User: The target is the iron donor protein CyaY from a Rickettsiales endosymbiont of Stachyamoeba lipophora: MQMNVIAKAKEEIEVLFDLIDAYDEYEVDLTQGILYIETDFGSYVINVHEVMQELWVSSPKTGAHHFKFDIIQQQWITAKNKELRELFTTELNIKF

The starting nanobody, numbered sequentially along its chain, is: QVQLVESVGGLVQPGDSLRLSCAASGPHFDLFSFAWFRQVPGKEREFVSHIFPDGTTYYADSVEGRFTISRDSAKRTVYLQMNTLAPEDTAAYYCAAEPTPSDGYYEPDYYMSWGQGTLVTVSS

Where do they meet?

Model: Mostly on the target's strands. The binder's CDR1 lies against target D29, Y36, S43 and V45, while CDR3 covers target I34, N47, W56, S58 and their neighbors. All structures and outcomes here are computed predictions, untested by experiment.

User: Call the best design so far the parent. Is a binder with F to W at position 32 and E to I at position 98 an upgrade?

Model: Yes, it's a predicted upgrade, and becomes the parent. F32 only grazes target Y36, whereas W32 hydrogen-bonds to it and rests on target I34. I98 packs against target W56, which E98 hardly reaches. Both add nonpolar contact, so either could be responsible.

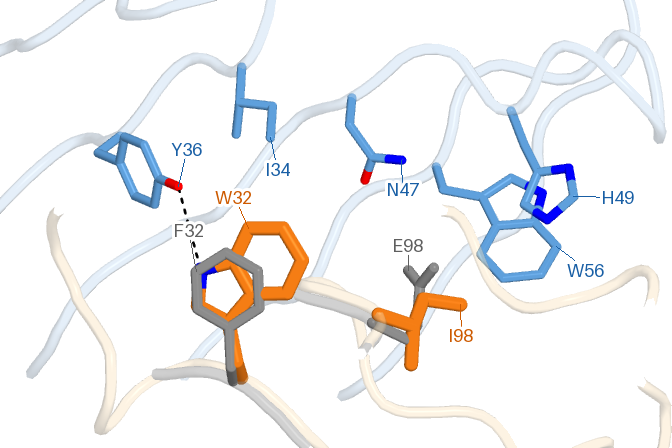
Substitutions F to W at 32 and E to I at 98 near target I34, Y36 and W56, with old side chains gray, new ones orange and target residues blue. The close-ups each come from a single predicted structure, whose polar contacts are dashed; the text goes by what most predictions agree on, which may be fewer bonds.

User: Could L to P at position 31 cost the binder some grip?

Model: Yes, the predicted grip loosens. L31 nestles against target Y36, S43 and V45, and the mutant has no reliable placement. Proline may be too short and rigid to fill that patch.

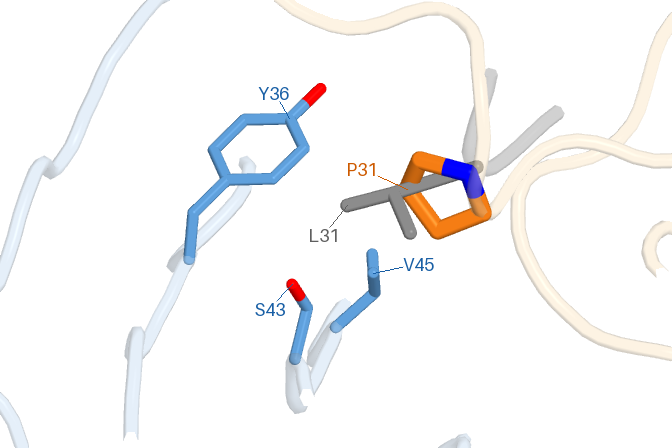
L to P at 31, beside target Y36, S43 and V45.

User: Are H to Q at 28, D to Y at 109 and Y to F at 110 tolerated without loss of affinity?

Model: No, predicted affinity falls sharply. In the parent, H28 hydrogen-bonds to target D29, and the backbones of 109 and 110 bond to target H49. The mutant's position is uncertain, so no culprit stands out.

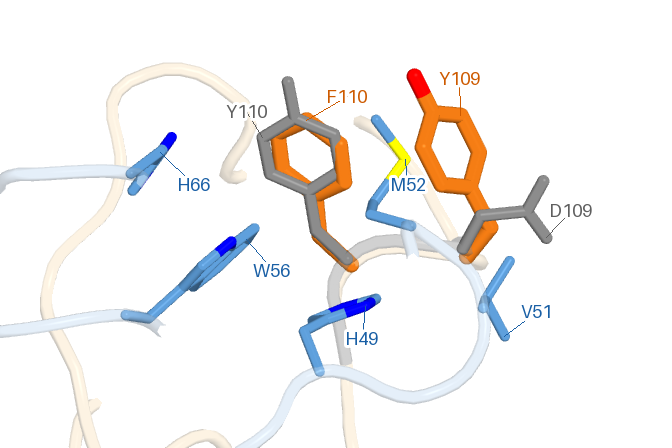
D to Y at 109 and Y to F at 110, near target H49, V51, M52 and W56.

User: Do P to S at 27, L to N at 31 and Y to R at 110 make an upgrade?

Model: No, a large predicted downgrade, with no dependable docking. P27 hardly meets the target, but L31 fills its patch and Y110 lies on target M52 and W56. Polar replacements plausibly suit those greasy surfaces poorly.

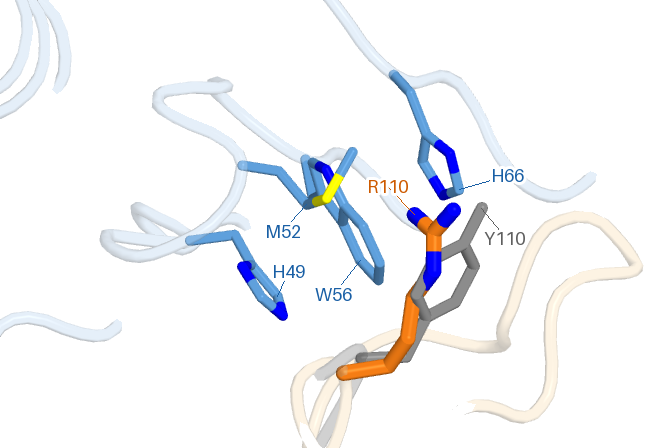
Y to R at 110, near target H49, M52 and W56.

User: Could L to N at 31, I to M at 98 and D to E at 109 weaken the hold?

Model: Yes, the modelled hold weakens. N31 keeps touching target Y36 and V45 and hydrogen-bonds to S43. However, M98 leaves target W56, E109 leaves target V51, and both backbone bonds to target H49 disappear, which may outweigh the new bond.

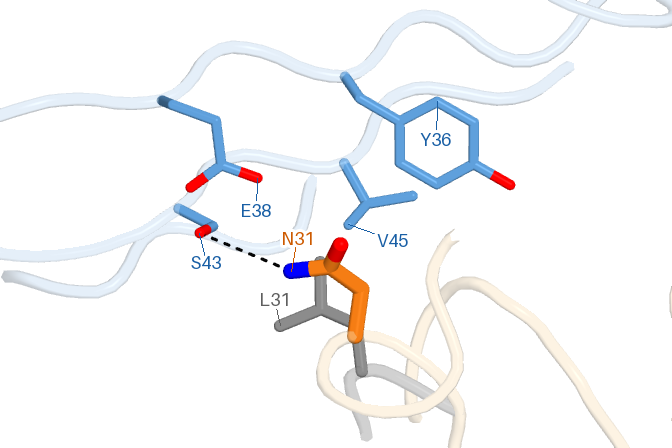
L to N at 31, beside target Y36, S43 and V45.

User: Does affinity survive H to L at 28 and D to H at 109?

Model: No, much is predicted to be lost, and the placement is unclear. Leucine cannot make H28's side-chain bond to target D29, though changing D109 beside target H49 and V51 could also matter.

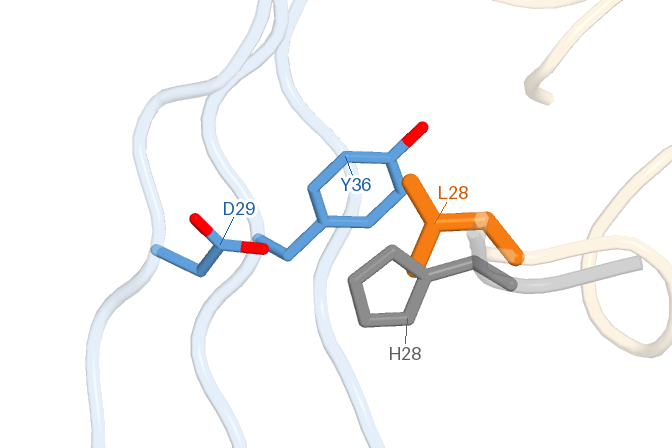
H to L at 28, laid onto the parent's pose near target D29 and Y36.

User: Are H to Y at 28, S to A at 33 and S to T at 102 an upgrade?

Model: Yes, a large predicted upgrade, giving the new parent. Y28 keeps the bond to target D29 and the contact with Y36, and now also packs on D29. T102 touches target W56 as serine does, but adds packing and a hydrogen bond with target H66. Position 33 makes no lasting contact either way. This mutant alone cannot apportion the credit.

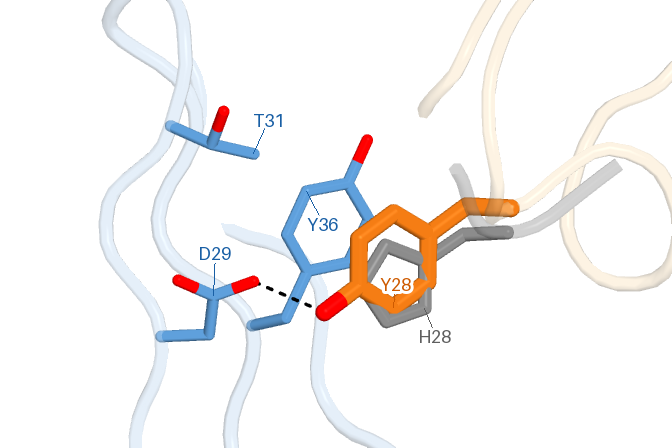
H to Y at 28, near target D29, T31 and Y36.

User: Could Y to H at 28, P to S at 101 and T to S at 102 cost some grip?

Model: Yes, the predicted grip loosens greatly. H28 still bonds to target D29 but packs less, and S102 loses the bond to target H66. Position 101 only skims target S58 and A64 either way, though proline may stiffen the loop.

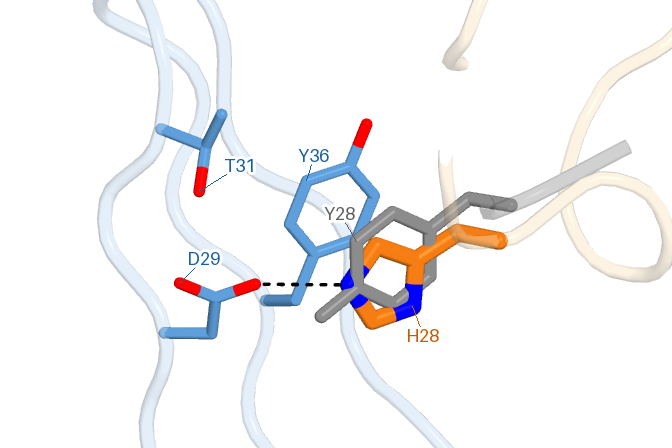
Y to H at 28, near target D29, T31 and Y36.

User: Are Y to R at 28, L to F at 31 and W to F at 32 tolerated?

Model: No, computed affinity drops steeply, with no trustworthy pose. All three parent residues meet target Y36. F32 cannot donate tryptophan's hydrogen bond, and F31 may crowd the patch.

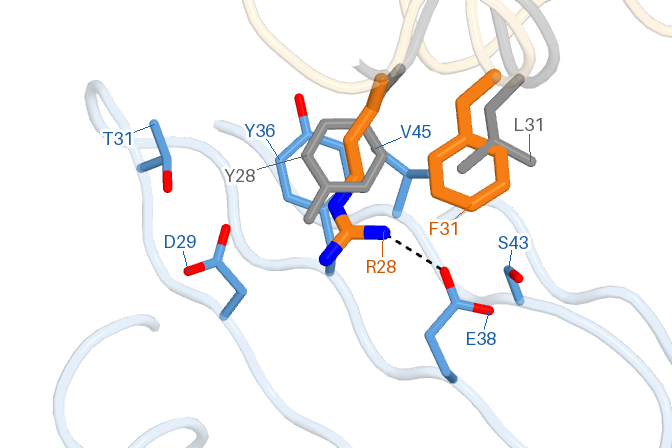
Y to R at 28 and L to F at 31, near target D29, Y36, S43 and V45.

User: Do L to V at 31, W to F at 32 and D to Y at 109 improve on the parent?

Model: No, they are a major predicted downgrade, without a settled pose. Valine may fall short of leucine's patch, and F32 again lacks the donor for target Y36. Bulk beside target V51 is another suspect.

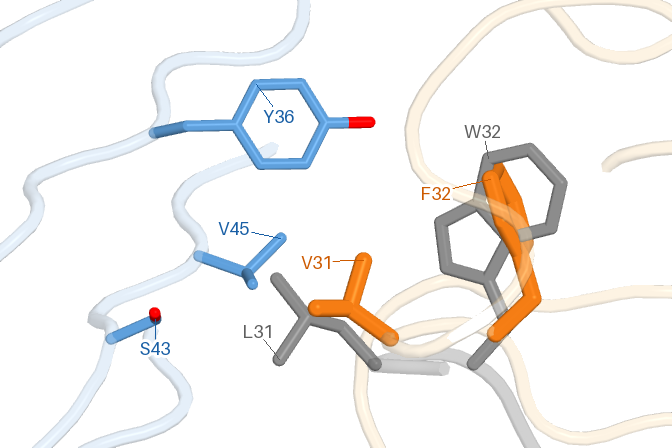
L to V at 31 and W to F at 32, near target Y36, S43 and V45.

User: Could Y to I at position 28 alone loosen the grip?

Model: Yes, the predicted grip loosens severely, and the docking becomes uncertain. Isoleucine offers neither a donor for target D29 nor a ring against target Y36, suggesting that hydrophobicity alone is insufficient here.

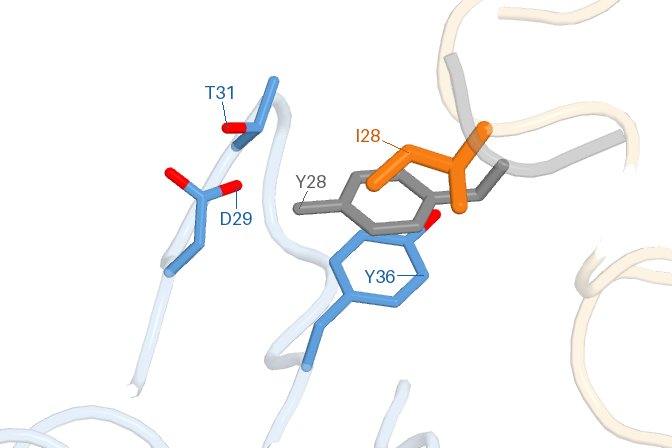
Y to I at 28, near target D29, T31 and Y36.

User: Is Y to H at position 28 tolerated on its own?

Model: Yes, with predicted affinity about unchanged, and the parent stays. Histidine gives up packing on target D29 but keeps the hydrogen bond and the contact with target Y36. Either polar ring seems to serve, so the earlier gain probably owes more to position 33 or 102, and the later loss to 101 or 102.

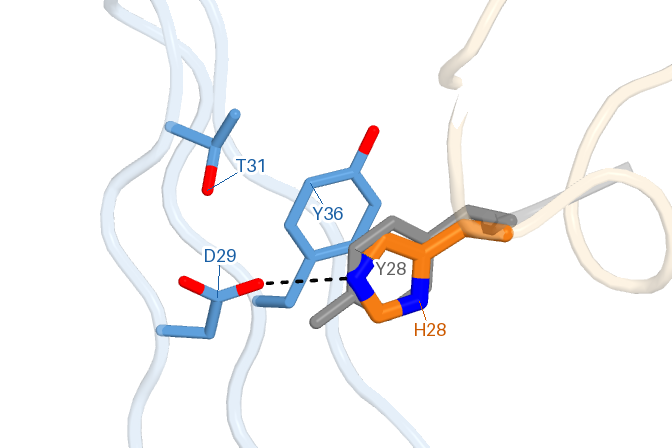
Y to H at 28, with target D29, T31 and Y36.

User: Are T to D at 100 and T to V at 102 an upgrade?

Model: No, a steep predicted downgrade. D100 hydrogen-bonds to target S58 but abandons V45 and W56. V102 has threonine's shape without its hydroxyl, and trades target W56 and H66 for A64. Threonine's mix of methyl and hydroxyl may suit both spots.

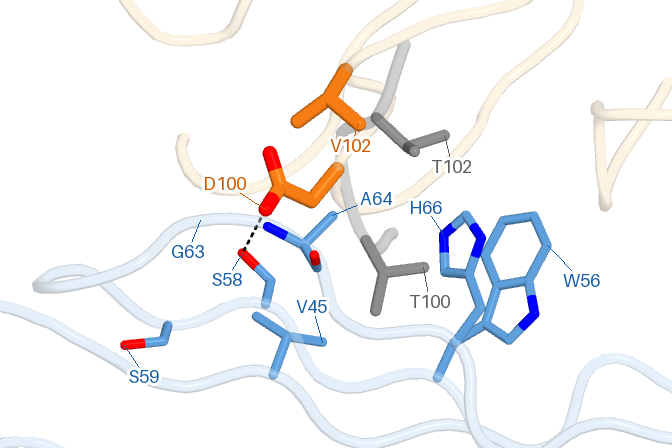
T to D at 100 and T to V at 102, near target V45, W56, S58, A64 and H66.

User: Could P to K at 99, P to R at 101 and D to G at 109 cost grip?

Model: Yes, a great deal in the model, which finds no convincing pose. P99 rests on target I34, an awkward neighbor for a charge. Losing two prolines and adding glycine may also slacken CDR3.

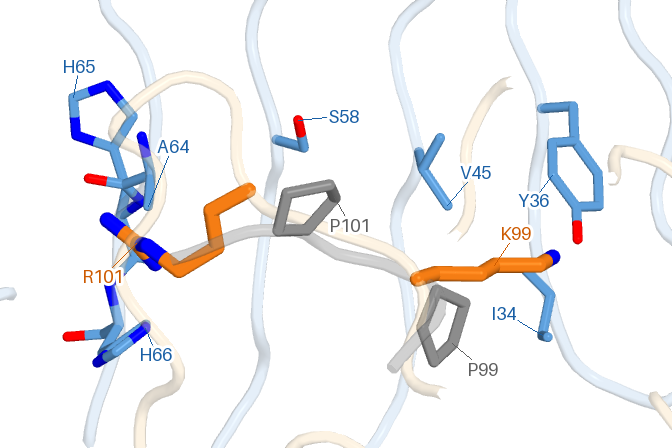
P to K at 99 and P to R at 101, laid onto the parent's pose near target I34, S58 and A64.

User: Are L to Q at 31, P to S at 101 and Y to N at 111 tolerated?

Model: No, expected affinity falls heavily, and the pose is unresolved. P101 and Y111 only brush the target, so losing L31's packing is a natural suspect, though loop shape could also change.

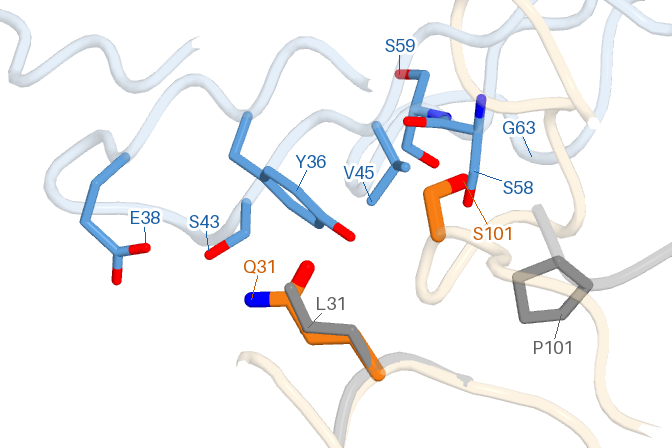
L to Q at 31 and P to S at 101, laid onto the parent's pose near target Y36, V45 and S58.

User: Do L to T at 31, P to L at 99 and M to E at 112 upgrade the parent?

Model: No, they are a large predicted downgrade. T31 scarcely reaches target Y36 and V45, while L99 keeps the contact with target I34. E112 hydrogen-bonds to target N47 but leaves W56. The bonds from binder W32 to target Y36 and binder D109 to target H49 also vanish.

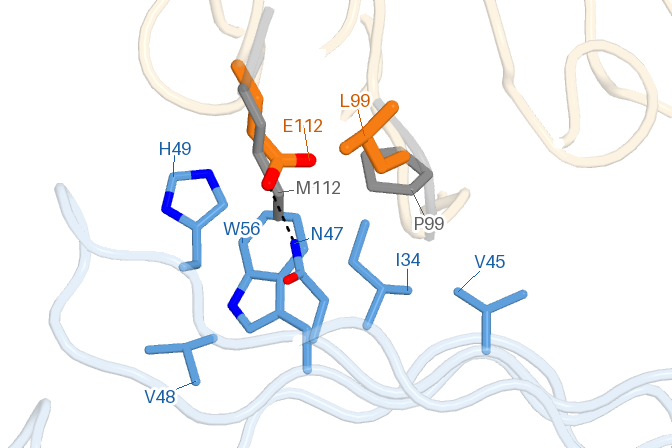
P to L at 99 and M to E at 112, near target I34, N47, H49 and W56.

User: Could M to V at position 112 cost some grip?

Model: No, the predicted grip tightens greatly, and this becomes the parent. M112 packs against target N47, H49 and W56, whereas V112 only brushes the first two. Binder W32 regains target I34, but it does so in unimproved mutants too. The contacts don't explain the gain; perhaps a smaller side chain lets the loop settle.

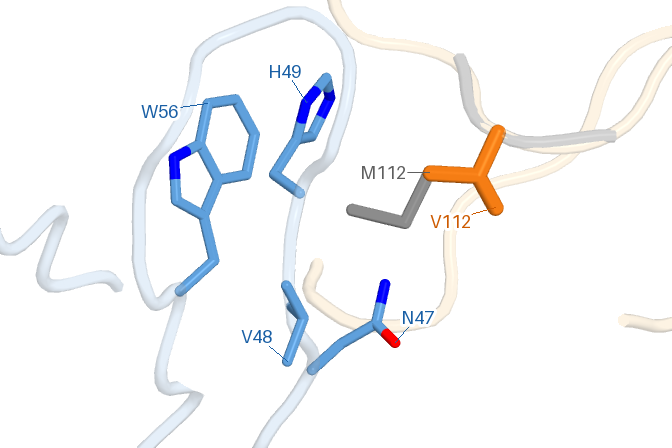
M to V at 112, near target N47, H49 and W56.

User: Are L to I at 31, D to E at 109 and V to L at 112 tolerated?

Model: No, predicted affinity drops sharply, with no reliable pose. Though conservative, these substitutions shift the branching against target Y36 and V45, lengthen the acid by target V51, and restore bulk near target H49. Any could be responsible.

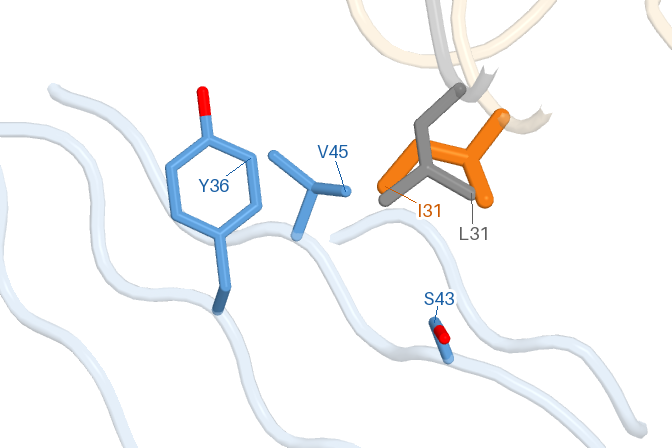
L to I at 31, beside target Y36, S43 and V45.

User: Which design comes out best?

Model: The one carrying Y28, W32, A33, I98, T102 and V112. It is predicted to bind far better than the start, with a confidently modelled interface: QVQLVESVGGLVQPGDSLRLSCAASGPYFDLWAFAWFRQVPGKEREFVSHIFPDGTTYYADSVEGRFTISRDSAKRTVYLQMNTLAPEDTAAYYCAAIPTPTDGYYEPDYYVSWGQGTLVTVSS

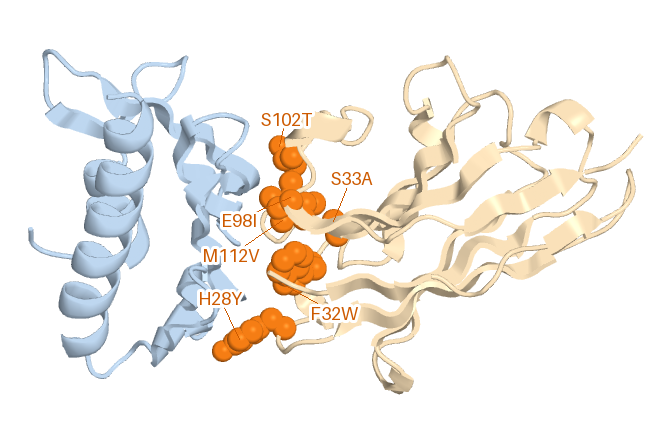
The final complex, with the target pale blue, the binder pale orange and side chains that differ from the start as orange spheres.

User: So what does this target want from a binder?

Model: In CDR1, the predictions favor a hydrogen-bonding ring, Y or H, at 28 for target D29, leucine at 31 on target Y36, S43 and V45, and tryptophan at 32 against target I34 and Y36.

In CDR3, they favor I98, T100 and Y110 around target W56, P99 on target I34, T102 bonding to target H66, and the backbones of D109 and Y110 bonding to target H49. Position 112 does best with compact valine.

They disfavor an aliphatic residue at 28, replacing L31 or D109, and trading nonpolar packing for charge. Much of this rests on combined substitutions; only positions 28, 31 and 112 are tested singly.